Our target is a toxin of the PemK/MazF family, from a type II toxin-antitoxin system in Actinomycetes.

Target sequence: MPRYGEIWTVGHPADPEILPRVPHLVISGDLYNDAGLGAIVVEIDPNQLRAPELHQPIPGLGTAMLDRLAWYPQNWLREHVGELPDERHDEITRLVRNLIGNA

We begin with a minibinder of 94 residues.

Starting design: SEEEFAEALEKKAEEFGLSEEGLMSLLDIILAILQVEDEELQREIIDQIKSIMKEFGITPEQIVAVQEEVQKEMLKALENGETYYEAMERFVKS

A model of the two together, with the target as the first chain:
Amino acid sequence: MPRYGEIWTVGHPADPEILPRVPHLVISGDLYNDAGLGAIVVEIDPNQLRAPELHQPIPGLGTAMLDRLAWYPQNWLREHVGELPDERHDEITRLVRNLIGNA
Amino acid sequence: SEEEFAEALEKKAEEFGLSEEGLMSLLDIILAILQVEDEELQREIIDQIKSIMKEFGITPEQIVAVQEEVQKEMLKALENGETYYEAMERFVKS
């Protein structure tokens, strides 16, 4: 089960060319994730060099694009490749909730 | 017009293999999925989403495909000061 703050590659389970495996940061909570429906994630762009408030650096992987929210079924989360450091959880959660609350 | 939107909705629903009601329910699911904030309500909302998916034959692949198009229109709406319903209208008519 994916957990909040985990970083997983996302890709179609049967055909990776439909959706290439790209790292995504899990921003949905553990209650949501444990329900088995899927996870809410944000894309990590390996080539993004700017880091405005909605584009948060993830050392070693790239830039989490907090304004590129998506949902994927649980079995589309393919490979666990990293974790958001614990000290960043509160700020990332705050930024995402502000974005969702305004949508 | 209302007739023009209904005709576009029928065509868009056929594109995804859904009834008109099924496509409208899928759009409601996309909004609900991205706006679940309250832990006490998450369980109930998730159970409702699963029930709607079963009732209308909505697959996870359909949700992913539709959300990608809808999100493009929602980002444009946010940039242009438009409503969610204007974004949905553009998606349906696209």
């Amino acid at each position: 089960m994916p957990r909040y703050g985990e970083i997983w590659t996302v890709g179609h389970p049967a055909d990776p060319e439909i959706l290439p495996r790209v790292p995504h940061l899990v921003i949905s909570g553990d209650l949501y994730n444990d329900a088995g429906l899927g996870a809410i994630v944000v894309e990590i762009d390996p080539n993004q060099l700017r880091a405005p408030e909605l584009h948060q650096p993830i050392p070693g992987l790239g830039t989490a694009m907090l304004d590129r929210l998506a949902w994927y079924p649980q079995n589309w989360l393919r490979e666990h490749v990293g974790e958001l450091p614990d000290e960043r959880h509160d700020e990332i959660t705050r930024l995402v909730r502000n974005l969702i609350g305004n949508a | 017009s209302e007739e023009e939107f209904a005709e576009a909705l029928e065509k868009k629903a056929e594109e995804f293999g859904l009834s008109e009601e099924g496509l409208m329910s899928l759009l409601d699911i996309i909004l609900a999925i991205l706006q679940v904030e309250d832990e006490e309500l998450q369980r109930e909302i998730i159970d409702q989403i699963k029930s709607i998916m079963k009732e209308f034959g909505i697959t996870p692949e359909q949700i992913v495909a539709v959300q990608e198009e809808v999100q493009k229109e929602m980002l444009k709406a946010l940039e242009n000061g438009e409503t969610y319903y204007e974004a949905m209208e553009r998606f349906v008519k696209s």

The site combines a helical patch of the target, around Y32 and A35, with a strand running from L69 to Y72. At the outset, the binder's second helix touches target I40, L69 and W71, its third lies against the helical patch, and its fourth follows the strand. All structures and outcomes here are computed predictions, untested by experiment. At each step we make replacements in the parent sequence, meaning the best design so far, and compare the result with it.

## Step 1: positions 33, 35 and 67

Upon replacing I with F at position 33, Q with K at 35 and Q with R at 67, the complex is predicted to form far less readily. In the parent, binder I33 rests on target I40 and W71, binder Q35 grazes the target's tail, and binder Q67 hydrogen-bonds to the backbone of target W71. The variant has no reliable placement, so crowding by the larger side chains is only a guess.

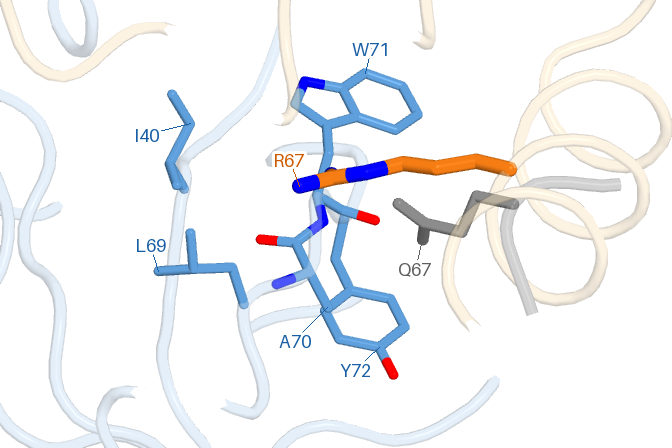
Q to R at position 67, overlaid on the parent's pose near target L69, A70 and W71, with the old side chain gray, the new one orange and target residues blue. Only one of the repeated predictions is pictured each time, with dashes for its possible hydrogen bonds; the description keeps to bonds found in a majority of the models.

## Step 2: positions 39 and 50

Computed scoring places E to K at position 39, with K to H at 50, far below the parent sequence. Binder E39 only brushes target L31, while binder K50 lies along target L37 and hydrogen-bonds to the backbone of A35. Histidine may lack the reach for that, but a charge is reversed too, and no dependable pose emerges to separate the causes.

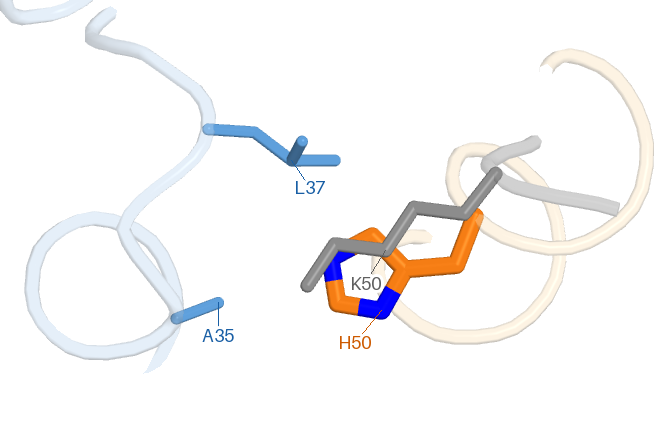
K to H at position 50, beside target A35 and L37.

## Step 3: positions 36, 60 and 71

With V to F at position 36, P to L at 60 and Q to Y at 71, the target is expected to be engaged far worse. The original residues touch target Y32, target P73 and the backbone of target L69, respectively. All the replacements add bulk at existing contacts, which may be why the model cannot settle on a complex.

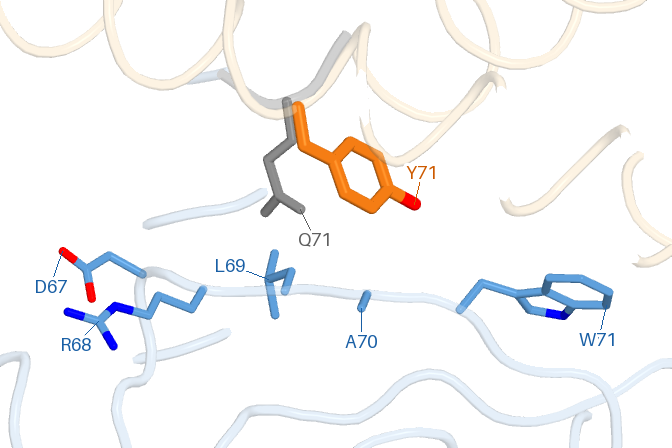
Q to Y at position 71, overlaid on the parent's pose near target R68, L69 and A70.

## Step 4: positions 34 and 50

For L to M at position 34 and K to Y at 50, the model predicts severely impaired binding. Binder L34 sits against target L69, and methionine keeps its greasy character but changes its shape. Tyrosine puts a rigid ring where a flexible lysine reached the target backbone. The placement becomes uncertain, and either replacement could be responsible.

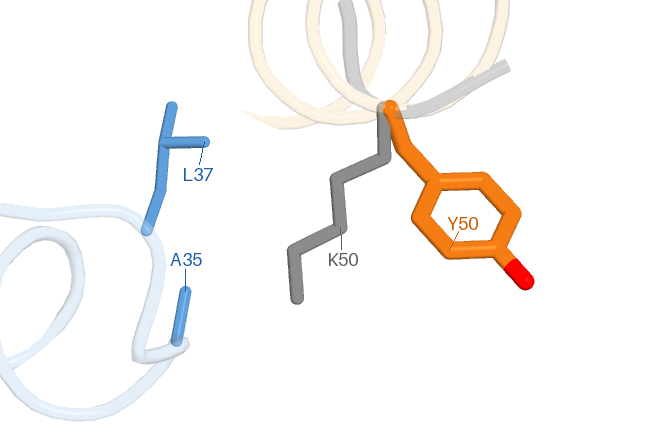
K to Y at position 50, overlaid on the parent's pose beside target A35 and L37.

## Step 5: positions 33, 46 and 67

Against the target, I to M at positions 33 and 46, with Q to W at 67, makes for a worse predicted binder. Binder I46 normally nestles among target Y32, A35 and L37, while binder I33 and Q67 both meet target W71. We get no trustworthy pose, though this is our second setback involving a large residue at 67, so space there may be limited.

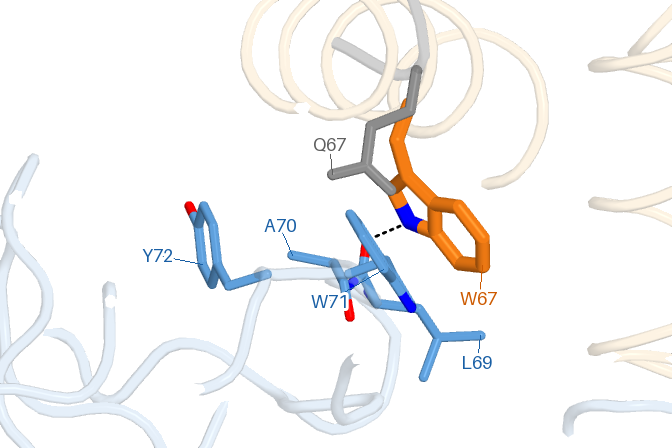
Q to W at position 67, near target A70, W71 and Y72.

## Step 6: positions 30 and 71

Upon replacing I with P at position 30 and Q with K at 71, the modelled complex forms more readily. The local contacts hardly explain it: proline just grazes target I40, and lysine gives up glutamine's hydrogen bond to target L69 without finding a steady partner.

But the whole binder shifts. Its L34 gains target I27, S28 and I40, while its I33 leaves target W71 and its E61 leaves target W76. Proline tends to bend a helix, so it may encourage this new seating, although we never see it tested alone. Both replacements go forward.

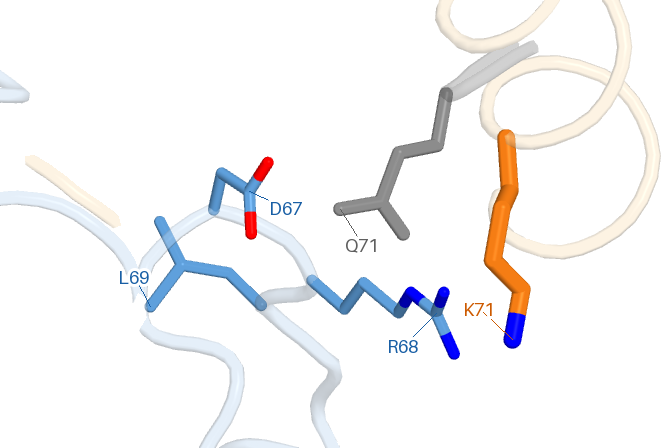
Q to K at position 71, near target D67, R68 and L69.

## Step 7: positions 34, 39 and 78

Computed scoring puts L to H at position 34, E to R at 39 and L to I at 78 far below the parent sequence. Binder L34 now occupies a largely hydrophobic pocket lined by target I27, I40 and I100, where a polar histidine would plausibly be uncomfortable. Binder E39 leans on target L31, and binder L78 skims target D67. Without a credible pose, we cannot apportion the loss.

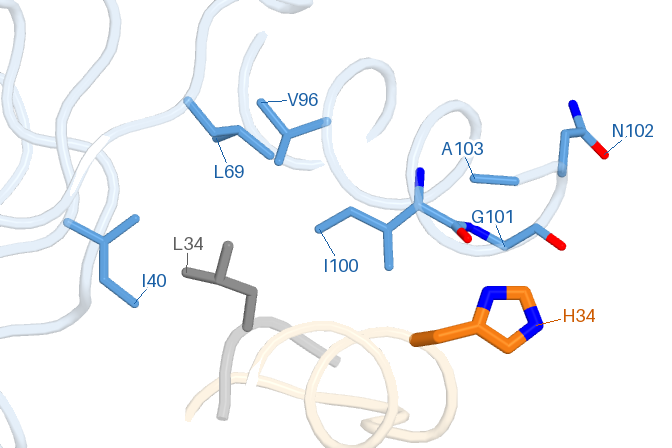
L to H at position 34, overlaid on the parent's pose near target I40, L69, V96 and I100.

## Step 8: position 74

With M to R at position 74, the target is predicted to be engaged about as well as before. Methionine has no lasting contact, whereas arginine hydrogen-bonds to the backbone of target L69. Meanwhile, binder P60 loses touch with target W71. A new hydrogen bond, then, need not bring a net gain, and we keep the parent.

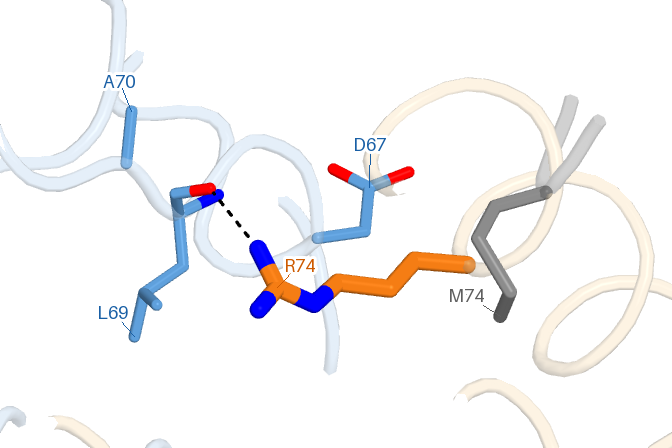
M to R at position 74, near target D67, L69 and A70.

## Step 9: positions 63, 74 and 75

For I to M at position 63, M to R at 74 and L to A at 75, the model predicts improved binding. Where isoleucine touched only target W71, the longer methionine also reaches Y72 and P73. Arginine again bonds to the backbone of target L69, and the small alanine settles against target D67. Binder L26 and I29 also pick up target W71.

Since the arginine alone was neutral, the gain presumably needs at least one of its companions, perhaps through a closer fit of the fourth helix. We carry all three forward.

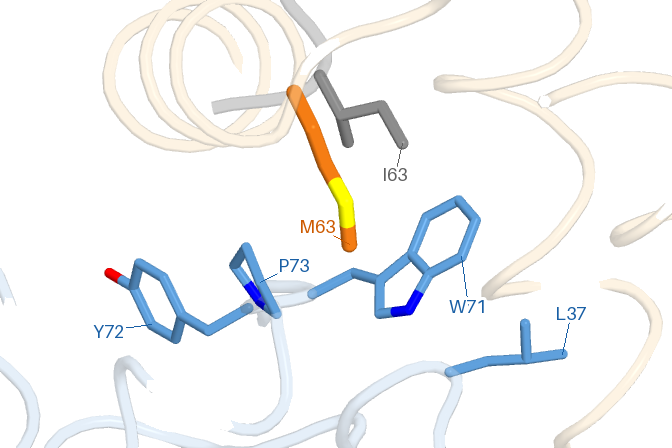
I to M at position 63, near target W71, Y72 and P73.

## Step 10: positions 39, 50 and 71

Against the target, E to M at position 39, K to V at 50 and K to W at 71 make for a far worse predicted binder. By now, binder K71 has found a salt bridge with target E43, a hydrogen bond to Y72 and contact with R68. Tryptophan cannot supply that charge. The contacts of binder 39 with target L31 and binder 50 with target L37 are also at stake, and the variant finds no convincing position.

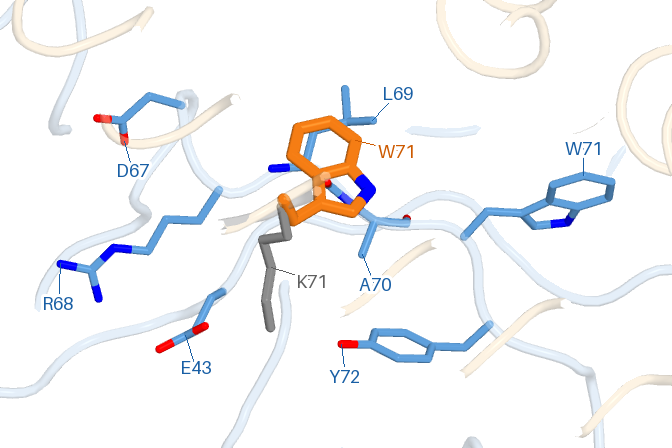
K to W at position 71, overlaid on the parent's pose near target E43, R68 and Y72.

## Step 11: positions 46 and 68

Upon replacing I with F at position 46 and E with G at 68, the complex is expected to form far less readily. Binder I46 fits against target L31, Y32 and A35, where a ring may be too large. Glycine removes binder E68's hydrogen bond to target Y72 and tends to loosen a helix. Either could explain why the pose is unresolved.

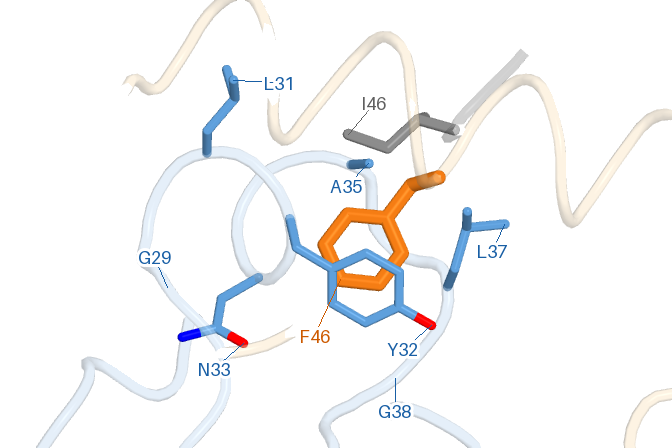
I to F at position 46, overlaid on the parent's pose near target L31, Y32 and A35.

## Step 12: positions 26, 39 and 50

Computed scoring ranks L to Y at position 26, E to D at 39 and K to R at 50 far below the parent sequence. Yet the new residues keep their contacts with target W71, L31 and L37, respectively, and arginine adds a hydrogen bond to the backbone of target A35. The clue may lie next door: binder I29, P30 and I49 all lose target W71. Perhaps the bulky tyrosine displaces them.

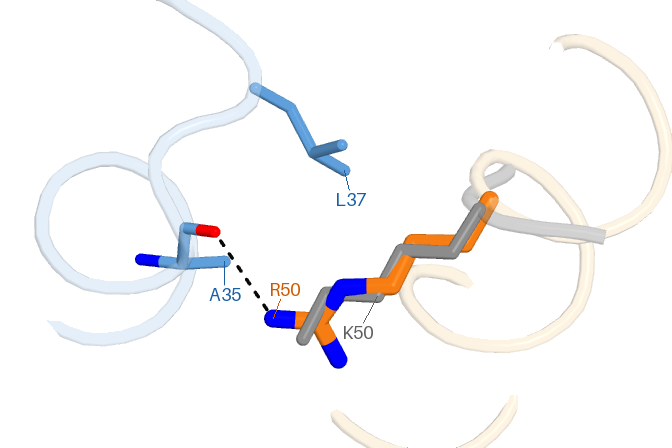
K to R at position 50, beside target A35 and L37.

## Step 13: position 76

With K to E at position 76, the target is predicted to be engaged better. Neither side chain makes a steady contact with it, so the interface offers no direct explanation. The charge reversal might act through longer-range electrostatics or the binder's own helix. The glutamate joins the parent sequence.

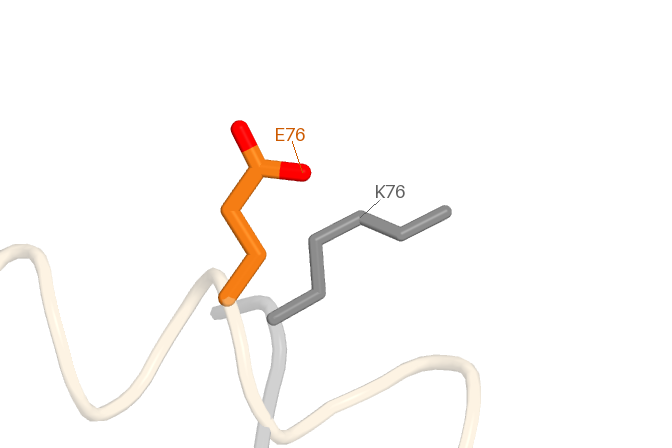
K to E at position 76, with no target residue close enough to be drawn.

## Step 14: positions 26, 67 and 69

For L to V at position 26, Q to S at 67 and E to A at 69, the model predicts improved binding. Serine keeps glutamine's contact with target W71, including the backbone hydrogen bond, using a much shorter side chain. Valine withdraws from that tryptophan, and binder position 69 has no steady contact either way.

Binder P60 and V64 now gain target W71, although other contacts, including binder E37's with target R97, fall away. Smaller residues may let the fourth helix sit closer, which would fit the setbacks with Y at 26 and R or W at 67. All three replacements stay.

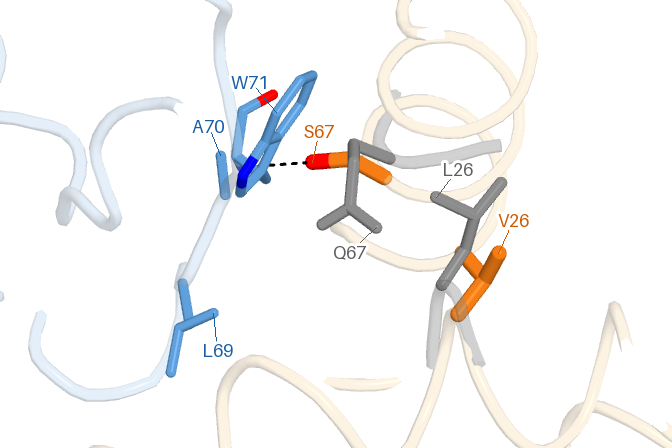
Q to S at position 67 and L to V at 26, near target L69, A70 and W71.

## Step 15: positions 34, 60 and 68

Against the target, L to K at position 34, P to R at 60 and E to H at 68 make for a far worse predicted binder. Lysine would bring a charge among target I27, I40 and I100, which is likely costly. Binder P60's contact with target W71 and binder E68's bond to target Y72 are also put at risk. No reliable structure tells us which matters most.

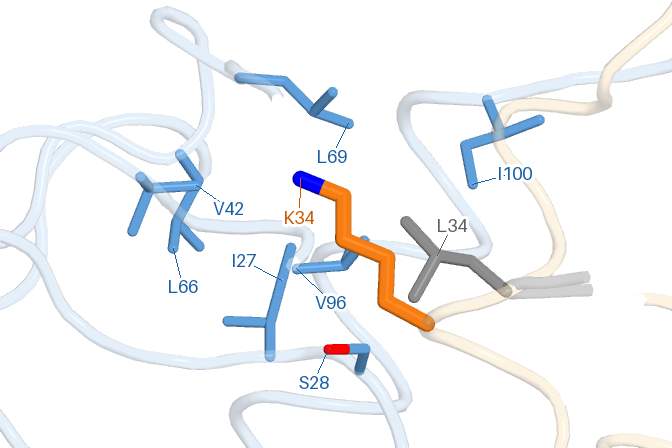
L to K at position 34, overlaid on the parent's pose near target I27, L69 and I100.

## Step 16: position 79

Upon replacing E with A at position 79, the modelled complex forms about as readily. The glutamate pairs with target R50 and touches L54, but also sits near the negative target D67. Alanine removes attraction and repulsion together, and the two may roughly cancel. Binder L78 gains target L54 while binder R74 loses its backbone bond to target L69. The parent stands.

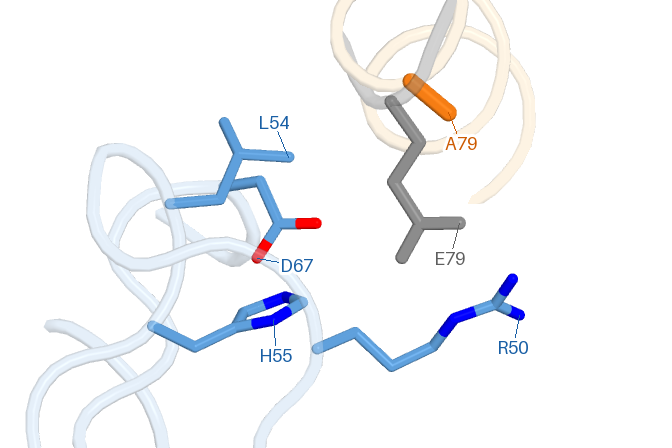
E to A at position 79, near target R50, L54 and D67.

## Step 17: positions 30 and 37

Computed scoring places P to I at position 30, with E to K at 37, far below the parent sequence. In this parent's model, binder E37 forms a salt bridge with target R97, and lysine turns that into a meeting of like charges. Isoleucine keeps proline's contact with target I40 but trades L69 for W71. Farther off, binder K71 and Y84 lose hydrogen bonds to the target. Both repulsion and altered seating could contribute.

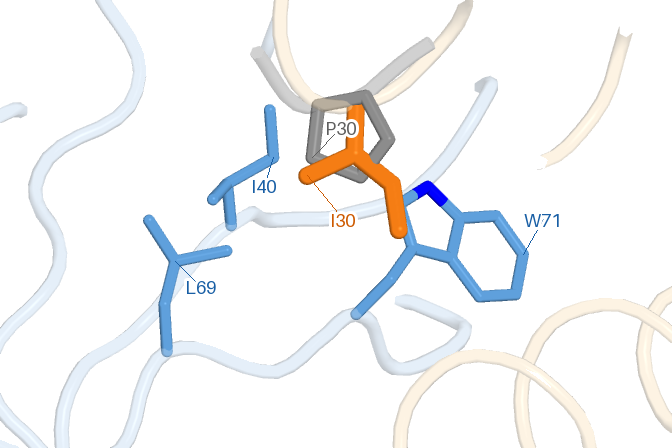
P to I at position 30, near target I40, L69 and W71.

## What this target wants

The best design comes from step 14 and is predicted to bind far better than the start, with a confidently modelled interface. It carries V26, P30, M63, S67, A69, K71, R74, A75 and E76.

Final design: SEEEFAEALEKKAEEFGLSEEGLMSVLDIPLAILQVEDEELQREIIDQIKSIMKEFGITPEQMVAVSEAVKKERAEALENGETYYEAMERFVKS

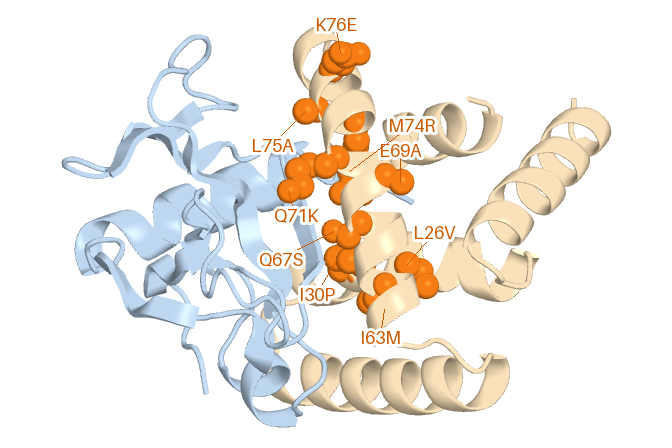
The final complex, with the target pale blue, the binder pale orange and side chains that differ from the start as orange spheres.

The predictions favor hydrophobic side chains of moderate size at the center: binder L34 among target I27, I40 and I100, binder P30 against target I40 and L69, and binder I46 on target L31 and Y32. Around target W71, they favor binder P60, M63 and V64, with a small hydrogen-bonding residue at 67 and little bulk at 26.

Among polar contacts, the preferred design pairs binder K71 with target E43, binder E37 with target R97 and binder E68 with target Y72, while binder R74 reaches the backbone of target L69. Binder E79 appears dispensable. Binder Y84 and Y85 also hold the target's tail around L99 and I100, though neither was varied.

The predictions argue against polar or charged residues at binder 34, aromatic rings at 26, 46 or 71, large residues at 67, and a positive charge facing target R97. Every variant that changed binder E39 or K50 also fared poorly. Because those replacements all came in groups, each warning is an inference, but together they favor a close, uncrowded fit with complementary charges around it.